The target was a bacterial HPr-rel-A system PqqD family protein.

Target sequence: MNKQLTDITVSDTGFVFNPSTGQTFLLNKTGLFLVKLLQSGVSVKKFPACLEKEYHIQQKEAREDIREFLSLMRDMGFKVEDI

Starting binder: SPSERFRPVGRMEREGDGYMIYVFDENGEIYLREFVPTSSIAEAEAALRRAVEEYERIAAANQ

Co-folded model of the target and the binder:
């Protein structure tokens, strides 16, 4: 069964809850930022520019982080876009 | 810097009549695994946050 991104609950303090699996992750600030971009409907293709602007990370390094983030989301069972 | 890079720092999941909480180190390995006997998700979240903050204090002190 594919999990919907709308199943993700995000707290202001960085907790990400998946009610389909019962798992909750605590992410660092960058991870929380990326989850909020997903929930708001921002295309994954725009994530490198968003990270560069917010955290001053070069887009090449930002793409690495996004791949790792998306891999974690997929490991949790979410269907997410490729970068 | 490491604080800017994406990473999970903790996880929790329902276990019986409470929650198992996990704190991760910088390599993604489990630093702490603990059962929190509570039915309140908010109490379990608070316990996980305290454990992560304690790990971060210890890790910073050892640098």
């Amino acid at each position: 069964m594919n999990k919907q991104l709308t199943d993700i609950t995000v707290s202001d303090t960085g907790f990400v809850f998946n009610p389909s699996t019962g798992q909750t992750f605590l992410l660092n600030k960058t991870g929380l930022f990326l989850v909020k971009l997903l929930q708001s409907g921002v295309s994954v293709k725009k994530f490198p520019a968003c990270l560069e602007k917010e955290y001053h990370i070069q887009q090449k390094e930002a793409r690495e982080d996004i791949r790792e983030f998306l891999s974690l989301m997929r490991d949790m069972g979410f269907k997410v876009e490729d970068i | 810097s490491p604080s800017e890079r994406f990473r999970p720092v903790g996880r929790m999941e329902r276990e019986g009549d409470g929650y198992m909480i996990y704190v991760f180190d910088e390599n993604g390995e489990i630093y702490l695994r603990e059962f929190v006997p509570t039915s309140s998700i908010a109490e379990a979240e608070a316990a996980l946050r305290r454990a992560v903050e304690e790990y971060e204090r210890i890790a910073a002190a050892n640098q």

Every structure and every verdict on binding here came from computation, not from measurement.

The first candidate carried Glu4→Leu + Arg5→Pro + Val52→Ala. Binder Glu4 and Arg5 had made backbone hydrogen bonds to target Thr30 and Asn28, respectively. Arg5 had also formed salt bridges with target Glu64 and Asp65, and Val52 had touched target Leu26. Predicted affinity increased, and this became the working design. Leu4 settled against target Thr30, Tyr55 and Ile57, Pro5 made backbone hydrogen bonds to Asn28 and Thr30, and Ala52 only grazed Leu26. The new nonpolar packing and a stiffer loop may have outweighed the lost salt bridges.

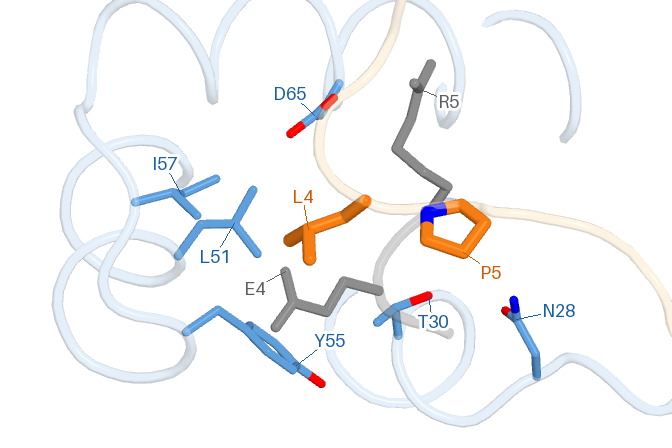
Glu4→Leu + Arg5→Pro near target Thr30 and Tyr55, with the old binder overlaid on the new pose, old side chains gray, new ones orange and target residues blue. Each close-up shows one of several predicted models, with close polar atoms joined by dashes; some don't hold up in repeat predictions, and the text doesn't count them.

Next came Phe6→Tyr + Ala42→Glu + Arg49→Gln. In the binder's loop, Phe6 had sat among target Thr30, Gly31, Leu34, Asp65 and Phe69. In its helix, Arg49 had touched target Phe15 and hydrogen-bonded to the Thr13 backbone, while Ala42 had no steady partner. The modelled interaction got stronger, and the edits were kept. Tyr6 retained most of the ring's packing and added a hydrogen bond to target Asp65, a plausible but unisolated source of the gain. Gln49 made only glancing contact, and Glu42 stayed clear.

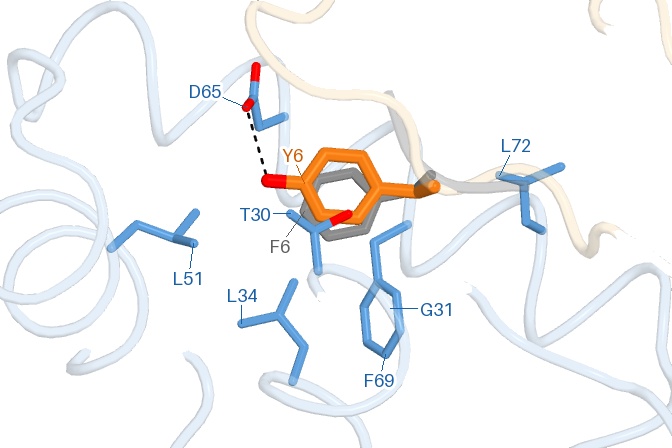
Phe6→Tyr among target Thr30, Leu34, Asp65 and Phe69.

Ile41→Pro + Ala46→Glu + Ala47→Val changed binder helix positions with no steady target contact. The candidate outperformed the working design in silico and replaced it. The new residues also stayed off the target, so contacts did not explain the gain; an effect on the binder's own fold was possible.

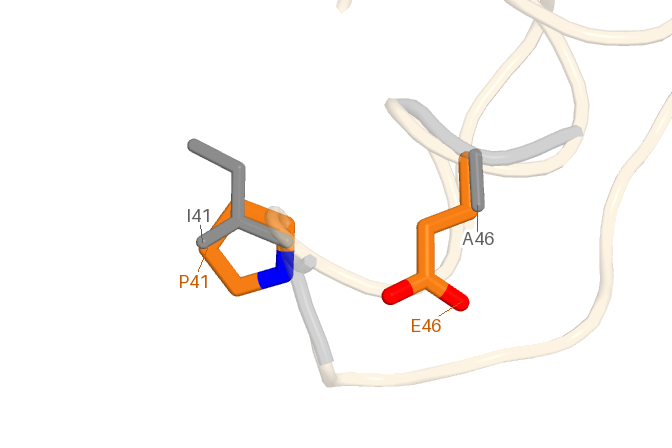
Ile41→Pro + Ala46→Glu, with no target residue near enough to draw.

In Ser3→Asp + Tyr6→Ser + Glu45→Leu, the outgoing Ser3 had contacted target Ile57 and Asp65, Tyr6 had filled the pocket by target Leu34 and Phe69, and Glu45 had touched target Phe15. The set was predicted to be strongly deleterious and was dropped. The pose shifted, Asp3 made a backbone hydrogen bond to target Thr30, and Leu45 met Phe15 and Thr24. Ser6 still bonded to target Asp65 but lost the ring's packing, suggesting that the hydrogen bond alone was insufficient.

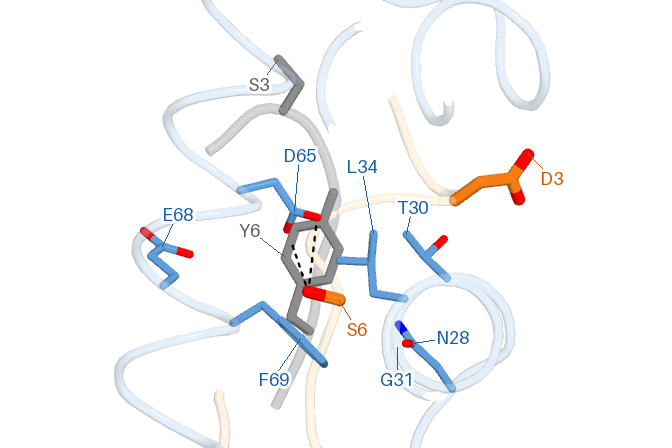
Tyr6→Ser + Ser3→Asp near target Thr30, Asp65 and Phe69.

Pro5→Leu + Gly10→Trp + Ala52→Phe followed. Pro5 had bonded to target Asn28 and Thr30, Gly10 in the binder's first strand had paired backbones with target Leu26, and Ala52 had brushed that same leucine. Predicted affinity decreased sharply, and the working design stood. No reliable pose emerged, though tryptophan may have crowded the strand pairing.

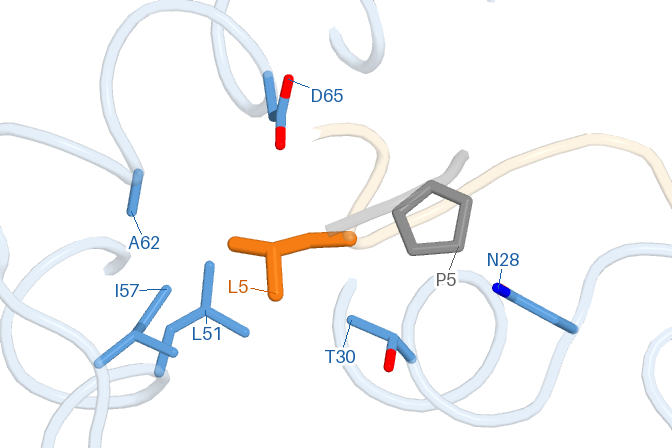
Pro5→Leu near target Asn28, Thr30 and Asp65.

Leu4→Val + Tyr6→Ala + Arg7→Phe altered the loop, where Leu4 had touched target Thr30 and Tyr55, Tyr6 had occupied its pocket, and Arg7 had leaned on target Leu72. These edits were expected to hurt and were not kept. Val4 additionally reached target Leu51 and Ile57, and Phe7 paired backbones with target Asn28. Ala6 retained only target Thr30 and Phe69, a loss that its neighbours' gains perhaps partly offset.

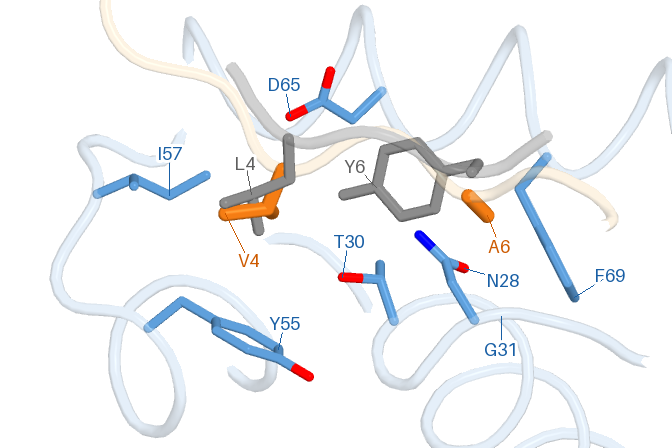
Tyr6→Ala + Leu4→Val near target Thr30, Tyr55 and Phe69.

Ser1→Val + Tyr6→Lys + Val9→Ile replaced the pocket tyrosine, a terminal serine that had skimmed target Glu64, and a strand valine that had lain against target Leu26 and Asn28. The modelled interaction got much weaker, and the candidate was discarded. Val1 reached target Ile57 and Ile9 added Leu27, but Lys6 touched only target Glu68. A charged amine probably suited the largely nonpolar pocket poorly.

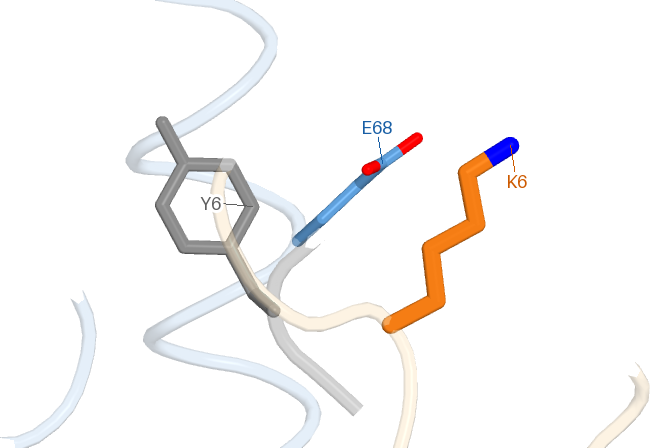
Tyr6→Lys beside target Glu68, with the old binder overlaid on the new pose.

Before Pro5→Glu + Glu45→Ala + Ala52→Phe, binder Pro5 had bonded to target Asn28 and Thr30, while Glu45 and Ala52 had faced target Phe15 and Leu26. This candidate underperformed badly in silico and was set aside. In a different pose, Glu5 paired with target Asn28, Ala45 met Phe17, and Phe52 pressed against Phe15 and Leu26. Bulk at position 52 or a looser loop may have displaced the binder.

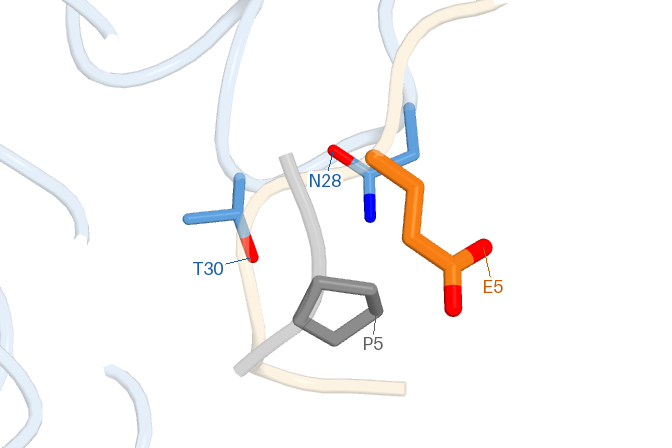
Pro5→Glu beside target Asn28 and Thr30.

Pro5→Arg + Tyr6→Leu + Arg11→Ala exchanged the same proline, the pocket tyrosine, and a strand arginine that had rested on target Gln23 and Phe25. Predicted affinity fell steeply, so nothing was carried forward. Arg5 kept only target Asn28, and Ala11 only Phe25. Leu6 preserved the pocket packing and added target Ile66, but its side chain could not hydrogen-bond to Asp65. Lost polar contacts plausibly contributed.

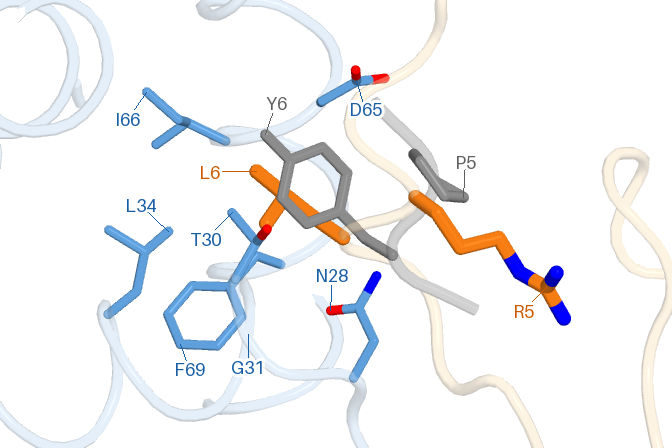
Tyr6→Leu + Pro5→Arg near target Asn28, Asp65 and Ile66.

For Ser3→Glu + Leu4→Phe + Glu13→Gln, the earlier target partners were Ile57 and Asp65 for Ser3, Thr30, Tyr55 and Asp65 for Leu4, and Gln23 for Glu13. The combination was expected to hurt considerably and was rejected. Gln13 kept the hydrogen bond to target Gln23, and Phe4 still packed, but Glu3 lay near target Glu61. Like-charge repulsion may have disturbed the loop, where Tyr6 lost its bond to target Asp65.

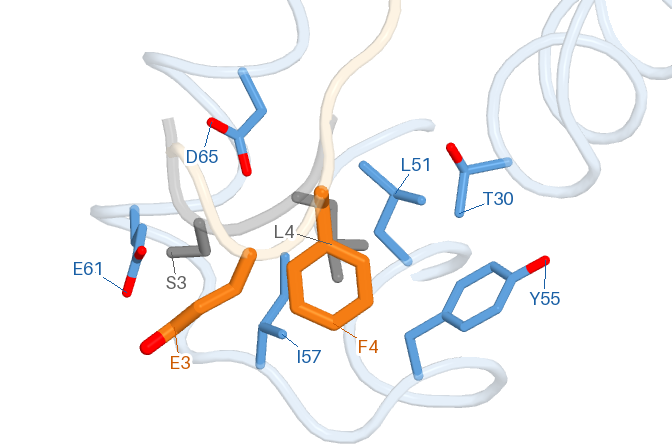
Leu4→Phe + Ser3→Glu near target Tyr55, Ile57 and Glu61.

Ser3→Arg + Arg7→His + Glu13→Ala involved the serine beside target Ile57 and Asp65, the arginine on target Leu72, and the glutamate bonded to target Gln23. A far weaker modelled interaction left the working design unchanged. Arg3 found no steady partner despite the nearby acids, His7 scarcely reached Leu72, and Ala13 touched Gln23 without a hydrogen bond. These losses probably added up.

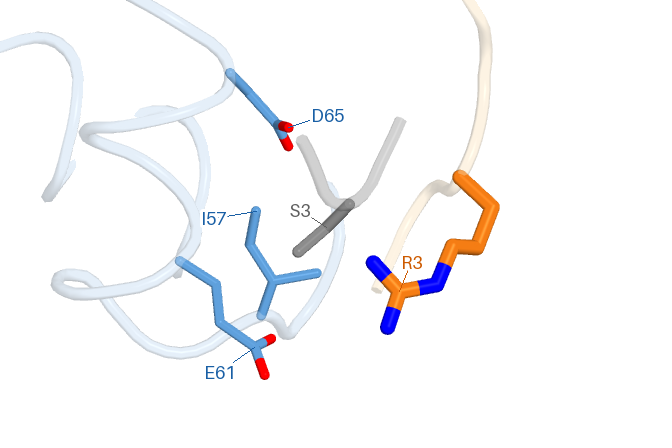
Ser3→Arg near target Ile57, Glu61 and Asp65.

Arg11→His + Glu45→Ile + Gln49→Ile spanned the binder's strand and helix. Arg11 had covered target Gln23 and Phe25, Glu45 had touched target Phe15, and Gln49 had grazed that area. The edits were predicted to be highly deleterious and were dropped. The binder docked differently, with His11 bonded to the target's Gly22 backbone, Ile45 on Phe17 and Ile49 on Phe15. A more hydrophobic helix face may have encouraged this arrangement.

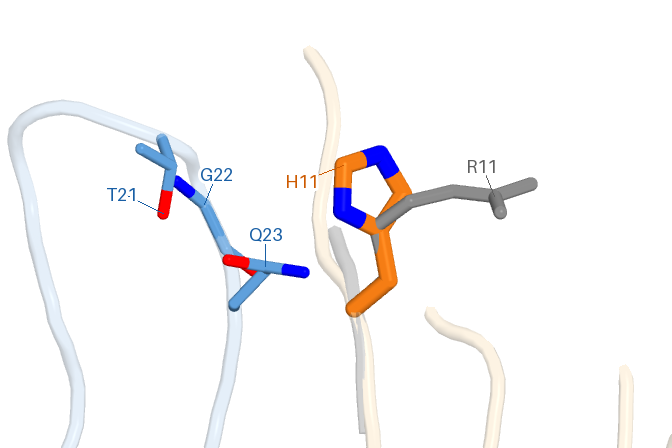
Arg11→His near target Gly22 and Gln23, with the old binder overlaid on the new pose.

With Pro2→Lys + Arg11→Lys + Glu13→Ile, the outgoing Pro2 had lain against target Asp65 and Glu68, while Arg11 and Glu13 had shared target Gln23. The candidate greatly underperformed in silico and was not retained. Lys2 formed a salt bridge with target Glu68, but binder Ser3 and Tyr6 lost their bonds to target Asp65. Lys11 kept only target Phe25, and Ile13 merely touched Gln23. The salt bridge apparently could not compensate.

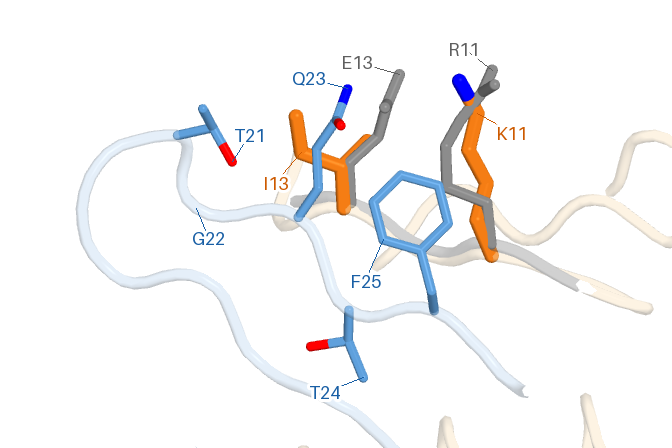
Arg11→Lys + Glu13→Ile near target Gln23 and Phe25.

Pro5→Arg + Tyr6→Leu + Arg7→Pro rewrote the stretch that had engaged target Asn28, Thr30, the Phe69 pocket and Leu72. Predicted affinity decreased markedly, and the working design stayed. Arg5 hardly met target Asn28, Leu6 touched only Phe69, and Pro7 had no stable contact. Leucine had packed more fully in the earlier candidate with Arg5, so proline at position 7 may have distorted the loop.

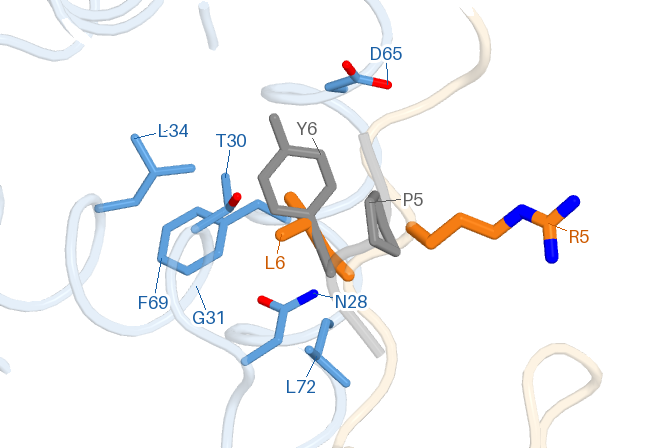
Tyr6→Leu + Pro5→Arg near target Asn28, Phe69 and Leu72.

Pro5→Gln + Val9→Phe + Met12→His changed residues whose backbones had bonded to the target: Pro5 to Asn28 and Thr30, Val9 to Leu26, and Met12 to Thr24. The set was expected to hurt severely and was discarded. With no dependable pose, disrupted strand pairing remained only a guess.

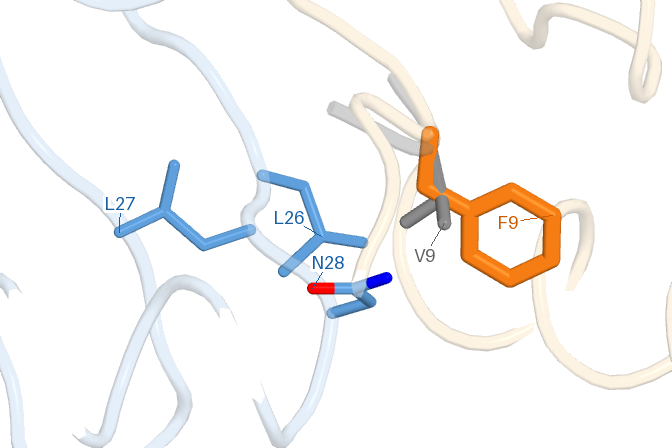
Val9→Phe near target Leu26, Leu27 and Asn28, with the variant overlaid on the earlier design's pose.

In Gly10→Tyr + Met12→Arg + Glu45→Gln, the old Gly10 and Met12 had paired with target Leu26 and Thr24, and Glu45 had touched target Phe15. The modelled interaction got far weaker, and the edits were left behind. The binder could not be placed with confidence. As with tryptophan, a large ring at position 10 may have obstructed pairing, though neither edit was tested alone.

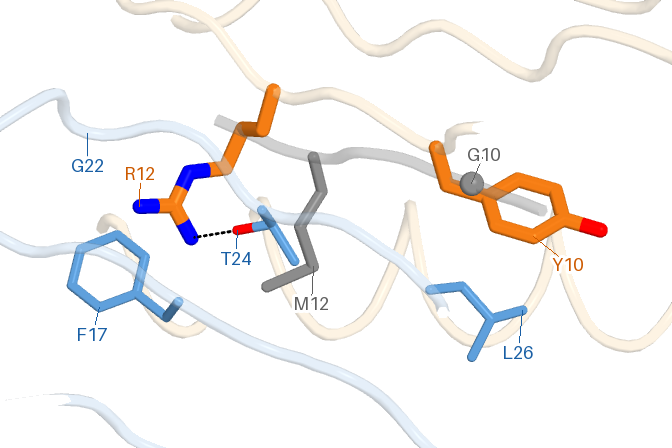
Gly10→Tyr + Met12→Arg near target Phe17, Thr24 and Leu26.

The best design was the third candidate, which far outperformed the start in silico and had a confidently predicted interface. It carried Glu4→Leu + Arg5→Pro + Phe6→Tyr + Ile41→Pro + Ala42→Glu + Ala46→Glu + Ala47→Val + Arg49→Gln + Val52→Ala.

Final binder: SPSLPYRPVGRMEREGDGYMIYVFDENGEIYLREFVPTSSPEEAEEVLQRAAEEYERIAAANQ

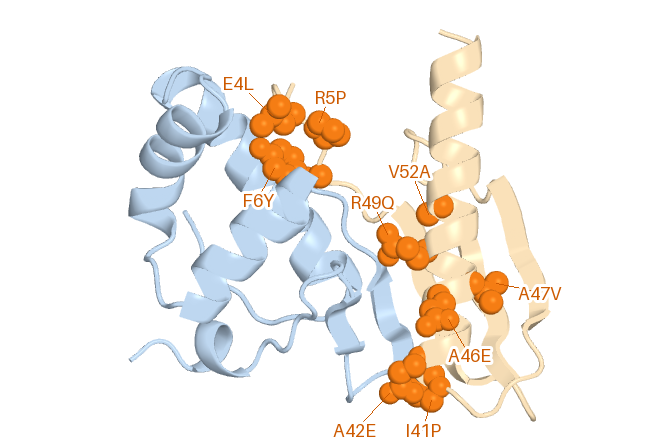
The final complex, with the target pale blue, the binder pale orange and side chains that differ from the start as orange spheres.

The predictions favored a binder loop fitted against the target's helices, although grouped edits left each residue's role an inference. That meant a nonpolar Leu4 on target Thr30 and Tyr55, a rigid Pro5, and an aromatic Tyr6 that both packed against target Leu34 and Phe69 and hydrogen-bonded to Asp65. They also favored a strand pairing with target Leu26 and Thr24 through binder Val9, a minimal Gly10 and Met12, with the long, polar Arg11 and Glu13 over target Gln23. From the binder's helix, Glu45 and Leu48 covered target Phe15, while position 52 stayed small. The predictions disfavored candidates that removed the ring at binder position 6 or the proline at 5, placed a charge at 3, or put bulky aromatics at 10 or 52.